# Substitutions in a nanobody against a Neisseriaceae VacJ-like protein

Target, a VacJ-like protein from Neisseriaceae (possibly one domain of it): MYFVDRTAVVLKPTARFLEWLKSTDENMPDLTIEQLRANCSVFLVPQFDEPEAVVSYFDERYRQIFEAELAGWDIDKDKWPQDMGLKAFWEFFDIEIHDIVLNMEEAELNITPVFDNMM

Starting nanobody, numbered sequentially along the chain: QVQLQESGGGLVQAGGSLRLSCAASGNLGIRNFMGWYRQAPGKEREFVAGITYSGSAKYADSVKGRFTISRDNAKNTVYLQMNSLKPEDTAVYYCAVSLGGGSFDVESMSYWGQGTQVTVSS

Computed backbone of the complex, before any changes:
Amino acid sequence: MYFVDRTAVVLKPTARFLEWLKSTDENMPDLTIEQLRANCSVFLVPQFDEPEAVVSYFDERYRQIFEAELAGWDIDKDKWPQDMGLKAFWEFFDIEIHDIVLNMEEAELNITPVFDNMM
Amino acid sequence: QVQLQESGGGLVQAGGSLRLSCAASGNLGIRNFMGWYRQAPGKEREFVAGITYSGSAKYADSVKGRFTISRDNAKNTVYLQMNSLKPEDTAVYYCAVSLGGGSFDVESMSYWGQGTQVTVSS
């Protein structure tokens, strides 16, 4: 069991995100916020001394993260929200910060790019 | 862990039709893309068609207008209707799932099926 030199940040979709998701297709299944949050994205970020630094980290990178999360549901950019500014980002997401991250495995992590063609 | 099982492959004459199915077992959740890919002998695996959880579809140019992808989320099953088949469509067809969505690129797929052979004779 090993400590990891990262903080885990859970990006939790809000009711505003669910509202957007339901608007993308009238045939969308009747989803609940609980279903939407059952498997949130987790971001490994640098360890910071204060939670405000985590928020700033996301503020500086929010557009890329926002686009990545929307693309996880629909890649048709015509369906994405018109307002994708920083205020909208924090209306779509809450964060949950976990500073203790433990790796239970000896094997090296495999990593692959998420959006090579979208960067 | 998710397991994928393809079915519906076979031998068909040019101009014919086949319908492929792929059932996913395990907990797929609601945030995923499903897709079909193919690999002919001596060639790289290539994207054929993909579908988001909400049903938005994307197609490779070589199959657009001939192939139709659909999914049944209640059954965790994806389908590929292949019409107007050509000898160049001959390949092993693979089903794949991208947990978390985001892309239909081969590198972004989380789980793969074992493949089903489609052979189109002239």

All structures and outcomes here came from computed predictions, not from measurements of binding.

## Trial 1: Lysine in place of Phe33, glutamate in place of Ser56

Predicted affinity fell sharply relative to the starting nanobody, which remained the reference. Phe33 in CDR1 had rested against the target's Gly72, Trp73 and Ile75, while Ser56 in CDR2 had hydrogen-bonded to its Asp74. The variant could not be placed reliably, but both changes looked unfavorable: lysine brought charge to a nonpolar patch, and glutamate risked repelling Asp74.

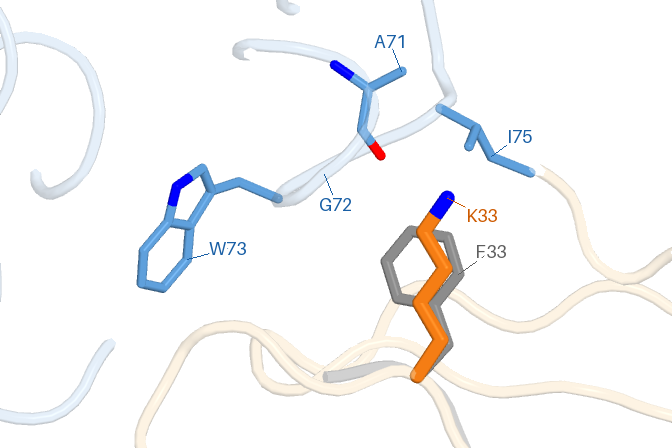
Lysine (orange, new) in place of Phe33 (gray, old), overlaid on the earlier pose beside target Gly72, Trp73 and Ile75 (blue). Each close-up shows one of several predicted models, with close polar atoms joined by dashes; a bond that most other predictions lack is treated as absent in the text.

## Trial 2: Valine in place of Arg31, glutamine in place of Gly101, histidine in place of Asp105

The modelled interaction got weaker. Arg31 in CDR1 had formed a salt bridge with target Glu69 and a hydrogen bond with target Ser41, neither of which a valine side chain can supply. The two CDR3 residues had made little or no steady contact. That made arginine's removal the likeliest cause, although the variant's binding geometry was uncertain.

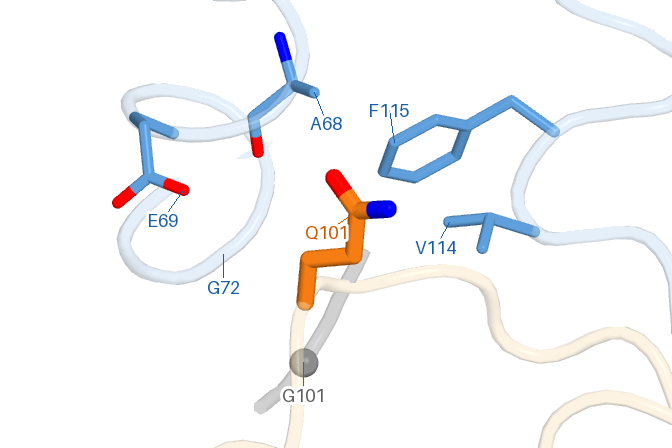
Glutamine in place of Gly101, overlaid on the earlier pose with target Ala68, Glu69 and Gly72.

## Trial 3: Leucine in place of Thr52, tyrosine in place of Gly100

Predicted affinity rose, and this variant became the reference. Both original residues had only grazed the target. Leu52 in CDR2 now lay along target Gly72 through Ile75, while Tyr100 in CDR3 met target Ala68, Glu69 and Val114 and hydrogen-bonded to Glu69. The larger side chains plausibly filled unused space.

The nanobody also shifted. Its Arg31, Ser54 and Ser56 gained hydrogen bonds to the target backbone at Asn39, Trp73 and Ile75, respectively, while its Arg31 and Phe33 lost some packing. Neither substitution could be credited alone.

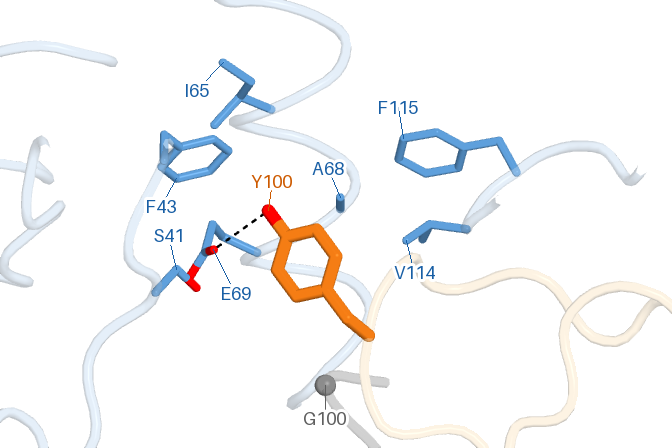
Tyrosine in place of Gly100 near target Ala68, Glu69 and Val114, with the old binder overlaid on the new pose.

## Trial 4: Tyrosine in place of Arg31, threonine in place of Ser56, serine in place of Gly101

This combination was expected to reduce affinity greatly, and it yielded no dependable pose. Arg31 had linked the target's Asn39, Ser41 and Glu69, and a neutral tyrosine could not reproduce the salt bridge. Threonine kept a hydroxyl at position 56, but its extra methyl may have crowded target Asp74. Gly101 had offered little contact to lose.

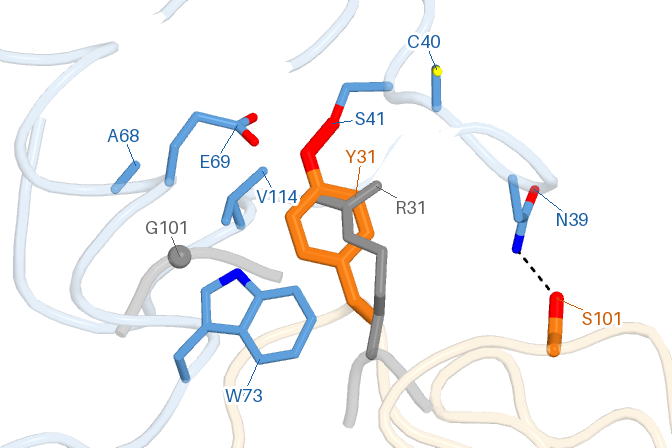
Tyrosine in place of Arg31 and serine in place of Gly101, with target Asn39, Ser41, Glu69 and Val114.

## Trial 5: Tyrosine in place of Ile30, threonine in place of Leu52, aspartate in place of Lys58

The modelled interaction became much weaker. Tyr30 in CDR1 kept contact with target Trp73 and added Leu31, but Thr52 retained only Ile75 of leucine's target partners. In CDR2, Asp58 scarcely reached that isoleucine, against which lysine had rested, and Ser56 lost its bond to the same residue's backbone. Extra packing by the binder's Arg31 and Phe33 did not compensate. One possible liability was a new negative charge near the target's Asp74 and Asp76.

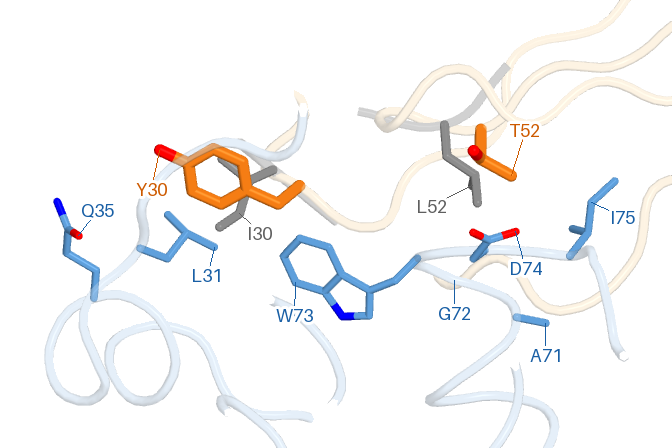
Threonine in place of Leu52 and tyrosine in place of Ile30, with target Leu31, Trp73 and Ile75.

## Trial 6: Phenylalanine in place of Arg31, arginine in place of Lys58

Predicted affinity dropped steeply, with no trustworthy arrangement of the complex. Position 58 kept its positive charge and long side chain, so suspicion fell mainly on position 31. A phenyl ring offered neither a charge for target Glu69 nor hydrogen-bond donors for target Asn39 and Ser41.

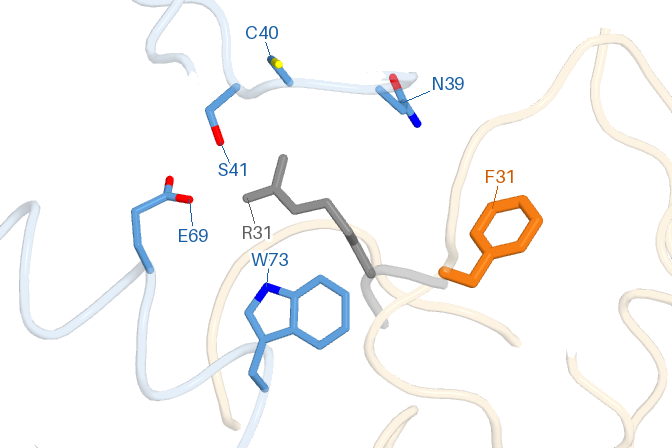
Phenylalanine in place of Arg31, with target Asn39, Ser41 and Glu69.

## Trial 7: Valine in place of Tyr53, tryptophan in place of Ser54

These CDR2 substitutions made the modelled interaction far weaker. Tyr53 had leaned on target Pro29, and Ser54 had touched target Met28 while bonding to the backbone of Trp73. Valine may have been too short and tryptophan too bulky, but the predicted structure was too uncertain to tell.

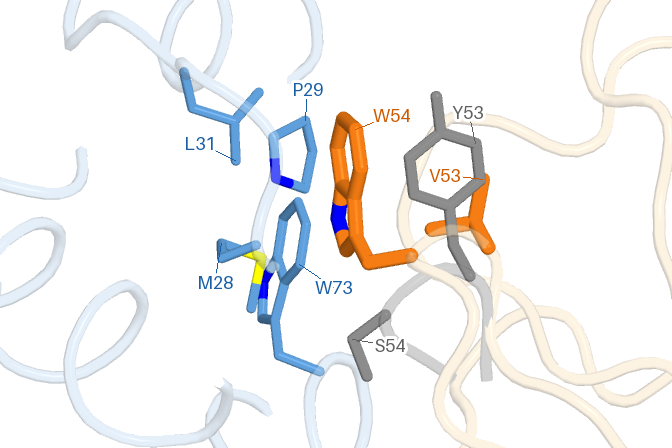
Tryptophan in place of Ser54 and valine in place of Tyr53, with target Met28, Pro29 and Trp73.

## Trial 8: Lysine in place of Arg31, asparagine in place of Gly50, tryptophan in place of Phe104

A large fall in predicted affinity followed, and the new contacts could not be established. Lysine preserved the charge at position 31 but lacked arginine's branched guanidinium group, which can bond to several partners at once. Gly50 in CDR2 and Phe104 in CDR3 had both sat by target Ile75, so crowding there was also a reasonable explanation.

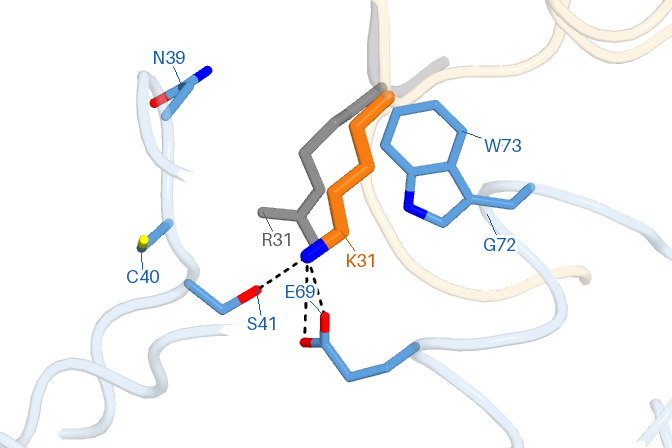
Lysine in place of Arg31, with target Asn39, Ser41 and Glu69.

## Trial 9: Leucine in place of Ser54, glycine in place of Ser56

The pair was expected to reduce affinity substantially. The serines had hydrogen-bonded to target Asp74 and the backbone on either side of it. Removing both hydroxyls probably loosened that attachment, and glycine may have made CDR2 more flexible, though no reliable pose was available to check.

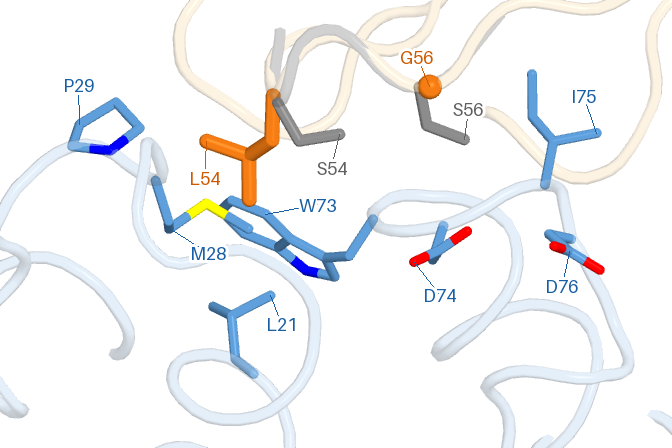
Leucine in place of Ser54 and glycine in place of Ser56, overlaid on the earlier pose with target Met28, Trp73 and Asp74.

## Trial 10: Methionine in place of Ile30, arginine in place of Gly101

Predicted affinity fell. Met30 reached target Leu31 and Gln35 as well as isoleucine's partner Trp73, while Arg101 only skimmed the surface, as glycine had. The binder's Tyr53 lost contact with target Pro29. These mixed changes did not clearly explain the decline.

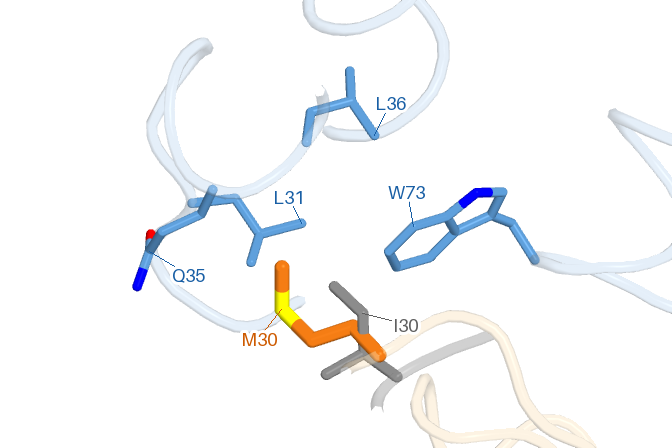
Methionine in place of Ile30, with target Leu31, Gln35 and Trp73.

## Trial 11: Asparagine in place of Tyr100, threonine in place of Glu107

The modelled interaction weakened. Neither new CDR3 residue held a steady contact, and the nanobody shifted, bringing its Lys58 against target Met119. Since Glu107 had been marginal, the likelier cost was losing tyrosine's ring against target Ala68 and Val114, along with its hydrogen bond to Glu69.

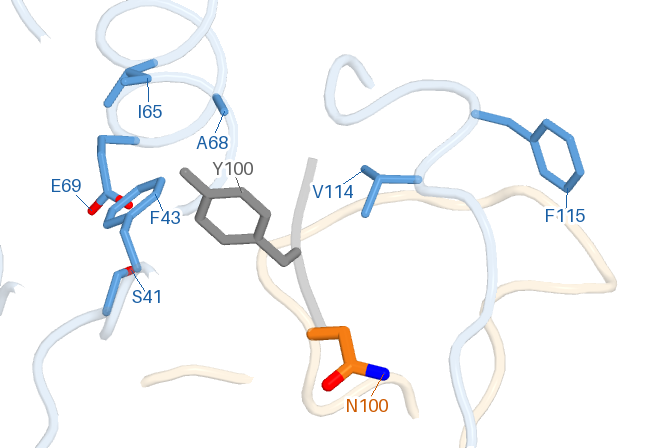
Asparagine in place of Tyr100, with target Ala68, Glu69 and Val114.

## Trial 12: Valine in place of Phe33, threonine in place of Leu52, isoleucine in place of Ser54

The modelled interaction got stronger, and all three substitutions joined Tyr100 in the new reference. Ile54 spread over the target's hydrophobic Leu21, Met28, Pro29 and Trp73. It gave up serine's hydrogen bond to the Trp73 backbone, but Thr52 now made one, while keeping most of leucine's packing. Val33 settled against target Gly72, whereas phenylalanine had only brushed Ile75, and the binder's Tyr53 gained contact with Trp73.

Positions 52 and 54 seemed to have traded polar and nonpolar roles. Threonine had not made this bond in trial 5, suggesting that its value depended on its neighbors.

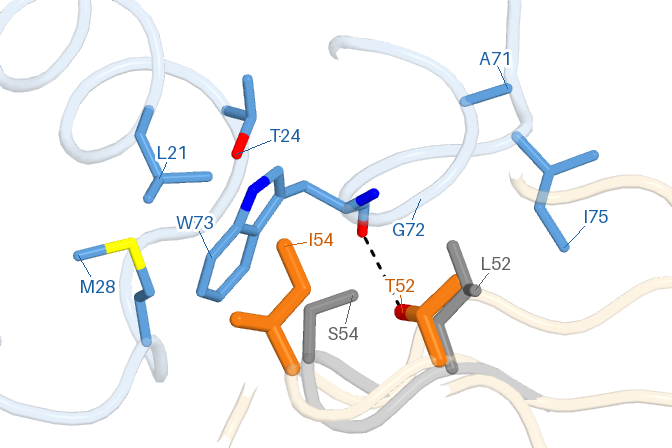
Threonine in place of Leu52 and isoleucine in place of Ser54, with target Leu21, Met28, Trp73 and Ile75.

## Trial 13: Phenylalanine in place of each of Tyr53, Gly101 and Glu107

Predicted affinity declined. Phe53 preserved tyrosine's contacts with target Pro29 and Trp73, Phe101 gained packing against target Gly72, and Phe107 removed a negative charge near target Asp116 while making little contact itself. The cost appeared to lie elsewhere: the binder's Val33 lost Gly72, and its Tyr100 lost both packing against target Ala68 and the bond to Glu69. The ring at 101 may have displaced them.

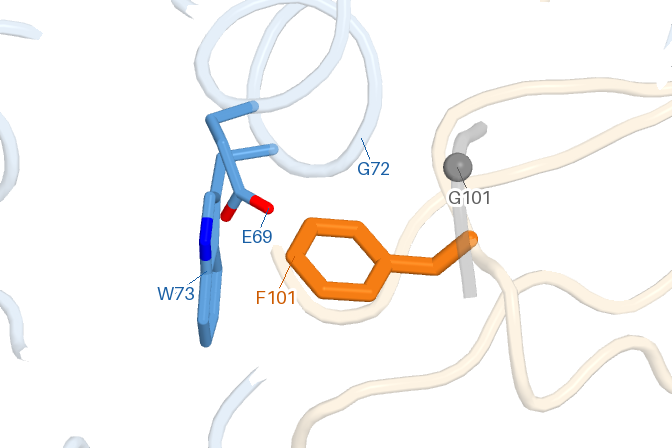
Phenylalanine in place of Gly101 near target Glu69, Gly72 and Trp73, with the old binder overlaid on the new pose.

## Trial 14: Methionine in place of Tyr53, asparagine in place of Ser56, phenylalanine in place of Gly101

Together these were expected to reduce affinity severely, and no convincing pose emerged. Ser56 had fitted against target Asp74 and the Ile75 backbone, a spacing that the longer asparagine might not match. Losing the ring at 53 or adding one at 101 could also have contributed.

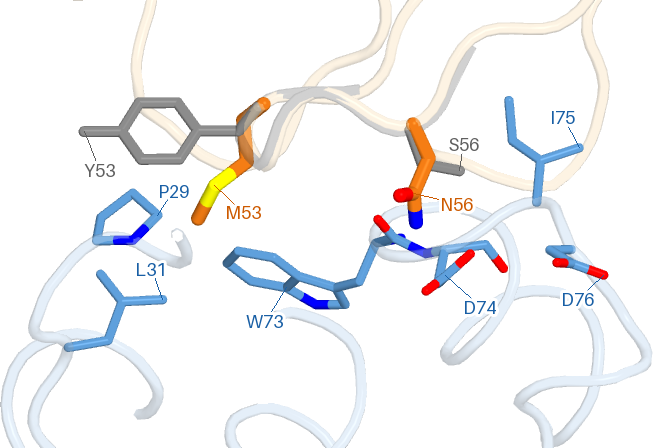
Asparagine in place of Ser56 and methionine in place of Tyr53, overlaid on the earlier pose with target Pro29, Trp73 and Asp74.

## Trial 15: Leucine in place of Gly101, tyrosine in place of Ser108

Predicted affinity rose, and both CDR3 substitutions were carried into the reference. Leu101 rested on target Ala71, which glycine had hardly reached. Ser108 had bonded to the backbone of target Val114; tyrosine instead bonded to that of Asp116 and lay across Pro113, Val114 and Phe115. Covering more nonpolar surface without sacrificing contacts elsewhere probably explained the joint gain.

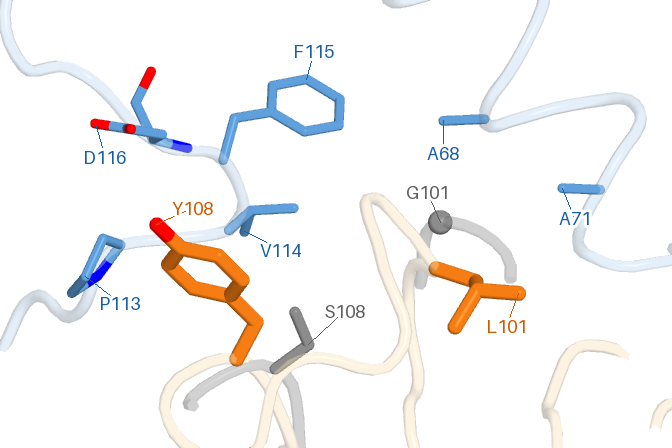
Tyrosine in place of Ser108 and leucine in place of Gly101, with target Ala71 and Pro113 through Asp116.

## Trial 16: Aspartate in place of Lys58, phenylalanine in place of Tyr100, serine in place of Tyr108

The modelled interaction got much weaker. Lacking a hydroxyl, Phe100 lost the bond to target Glu69 and sat against Val114 and Phe115, no longer packing against Ala68 or Glu69. Ser108 kept only a glancing contact with target Val114. Asp58 still touched target Ile75 but again put negative charge near an acidic loop. The binder's Val33, Thr52 and Ile54 also lost packing, so the damage may have been shared.

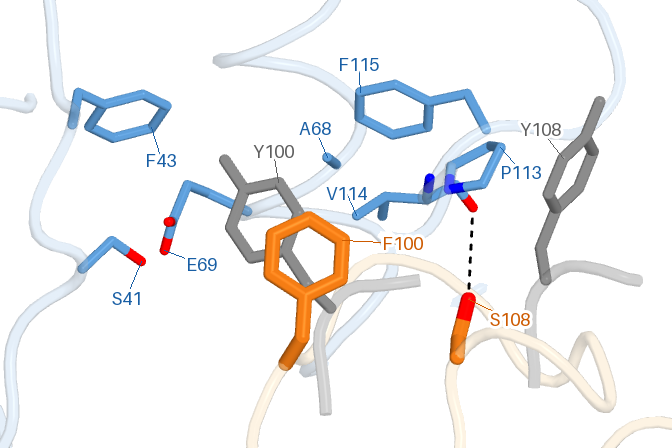
Phenylalanine in place of Tyr100 and serine in place of Tyr108, with target Glu69, Val114 and Phe115.

## Trial 17: Isoleucine in place of Thr52, tyrosine in place of Leu101, threonine in place of Gly102

Predicted affinity fell heavily, leaving the nanobody's placement unresolved. Isoleucine had no hydroxyl to maintain threonine's bond to the backbone of target Trp73. In CDR3, tyrosine may have been too large beside target Ala71, and replacing glycine may have restricted the loop's shape.

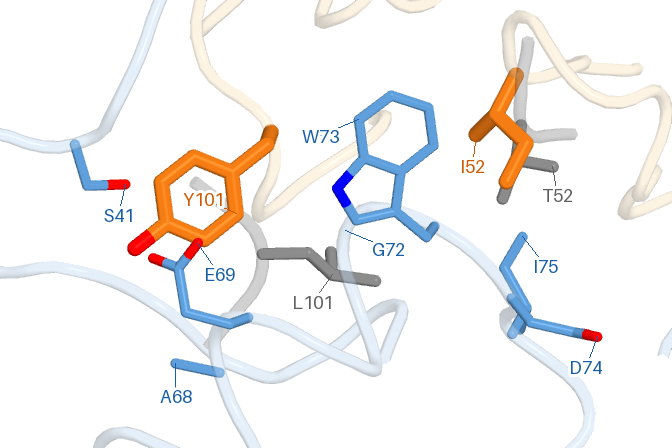
Isoleucine in place of Thr52 and tyrosine in place of Leu101, with target Ala68, Gly72, Trp73 and Ile75.

## The final design and what this target wants

The trial 15 design was the best overall, with a far stronger modelled interaction than the start and a confidently predicted interface. It carried Val33, Ile54, Tyr100, Leu101 and Tyr108, with position 52 back at its original threonine.

Final sequence: QVQLQESGGGLVQAGGSLRLSCAASGNLGIRNVMGWYRQAPGKEREFVAGITYIGSAKYADSVKGRFTISRDNAKNTVYLQMNSLKPEDTAVYYCAVSLYLGSFDVEYMSYWGQGTQVTVSS

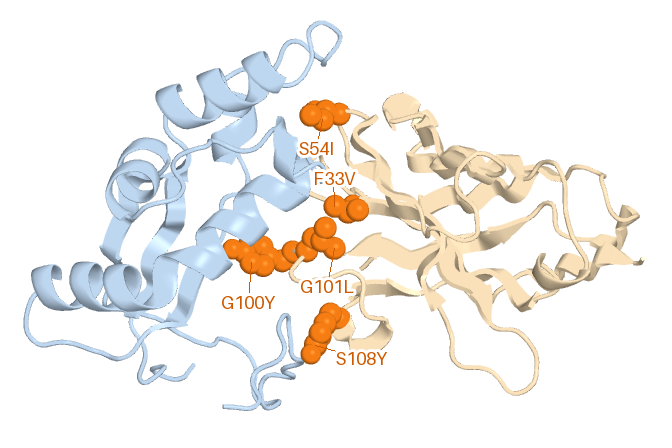
The final complex, with the target pale blue, the binder pale orange and side chains that differ from the start as orange spheres.

The predictions favored polar anchors surrounded by nonpolar packing. The binder's anchors were arginine at 31 for target Asn39, Ser41 and Glu69, tyrosine at 100 for Glu69 and its surroundings, and small hydroxyl-bearing residues at 52 and 56 for the target's Trp73 to Ile75 stretch.

For packing, they favored isoleucine at 54 against target Met28 and Pro29, valine at 33 and leucine at 101 against target Gly72 and Ala71, and tyrosine at 108 along target Pro113 to Asp116. The binder's Ile30 and Tyr53 covered target Trp73, while its Lys58 and Phe104 covered Ile75.

The predictions disfavored variants that replaced Arg31, Tyr53, Ser56 or Tyr100, put acidic residues at 56 or 58, or placed an aromatic ring at 54 or 101. Because every trial combined substitutions, these preferences for individual positions remained inferences.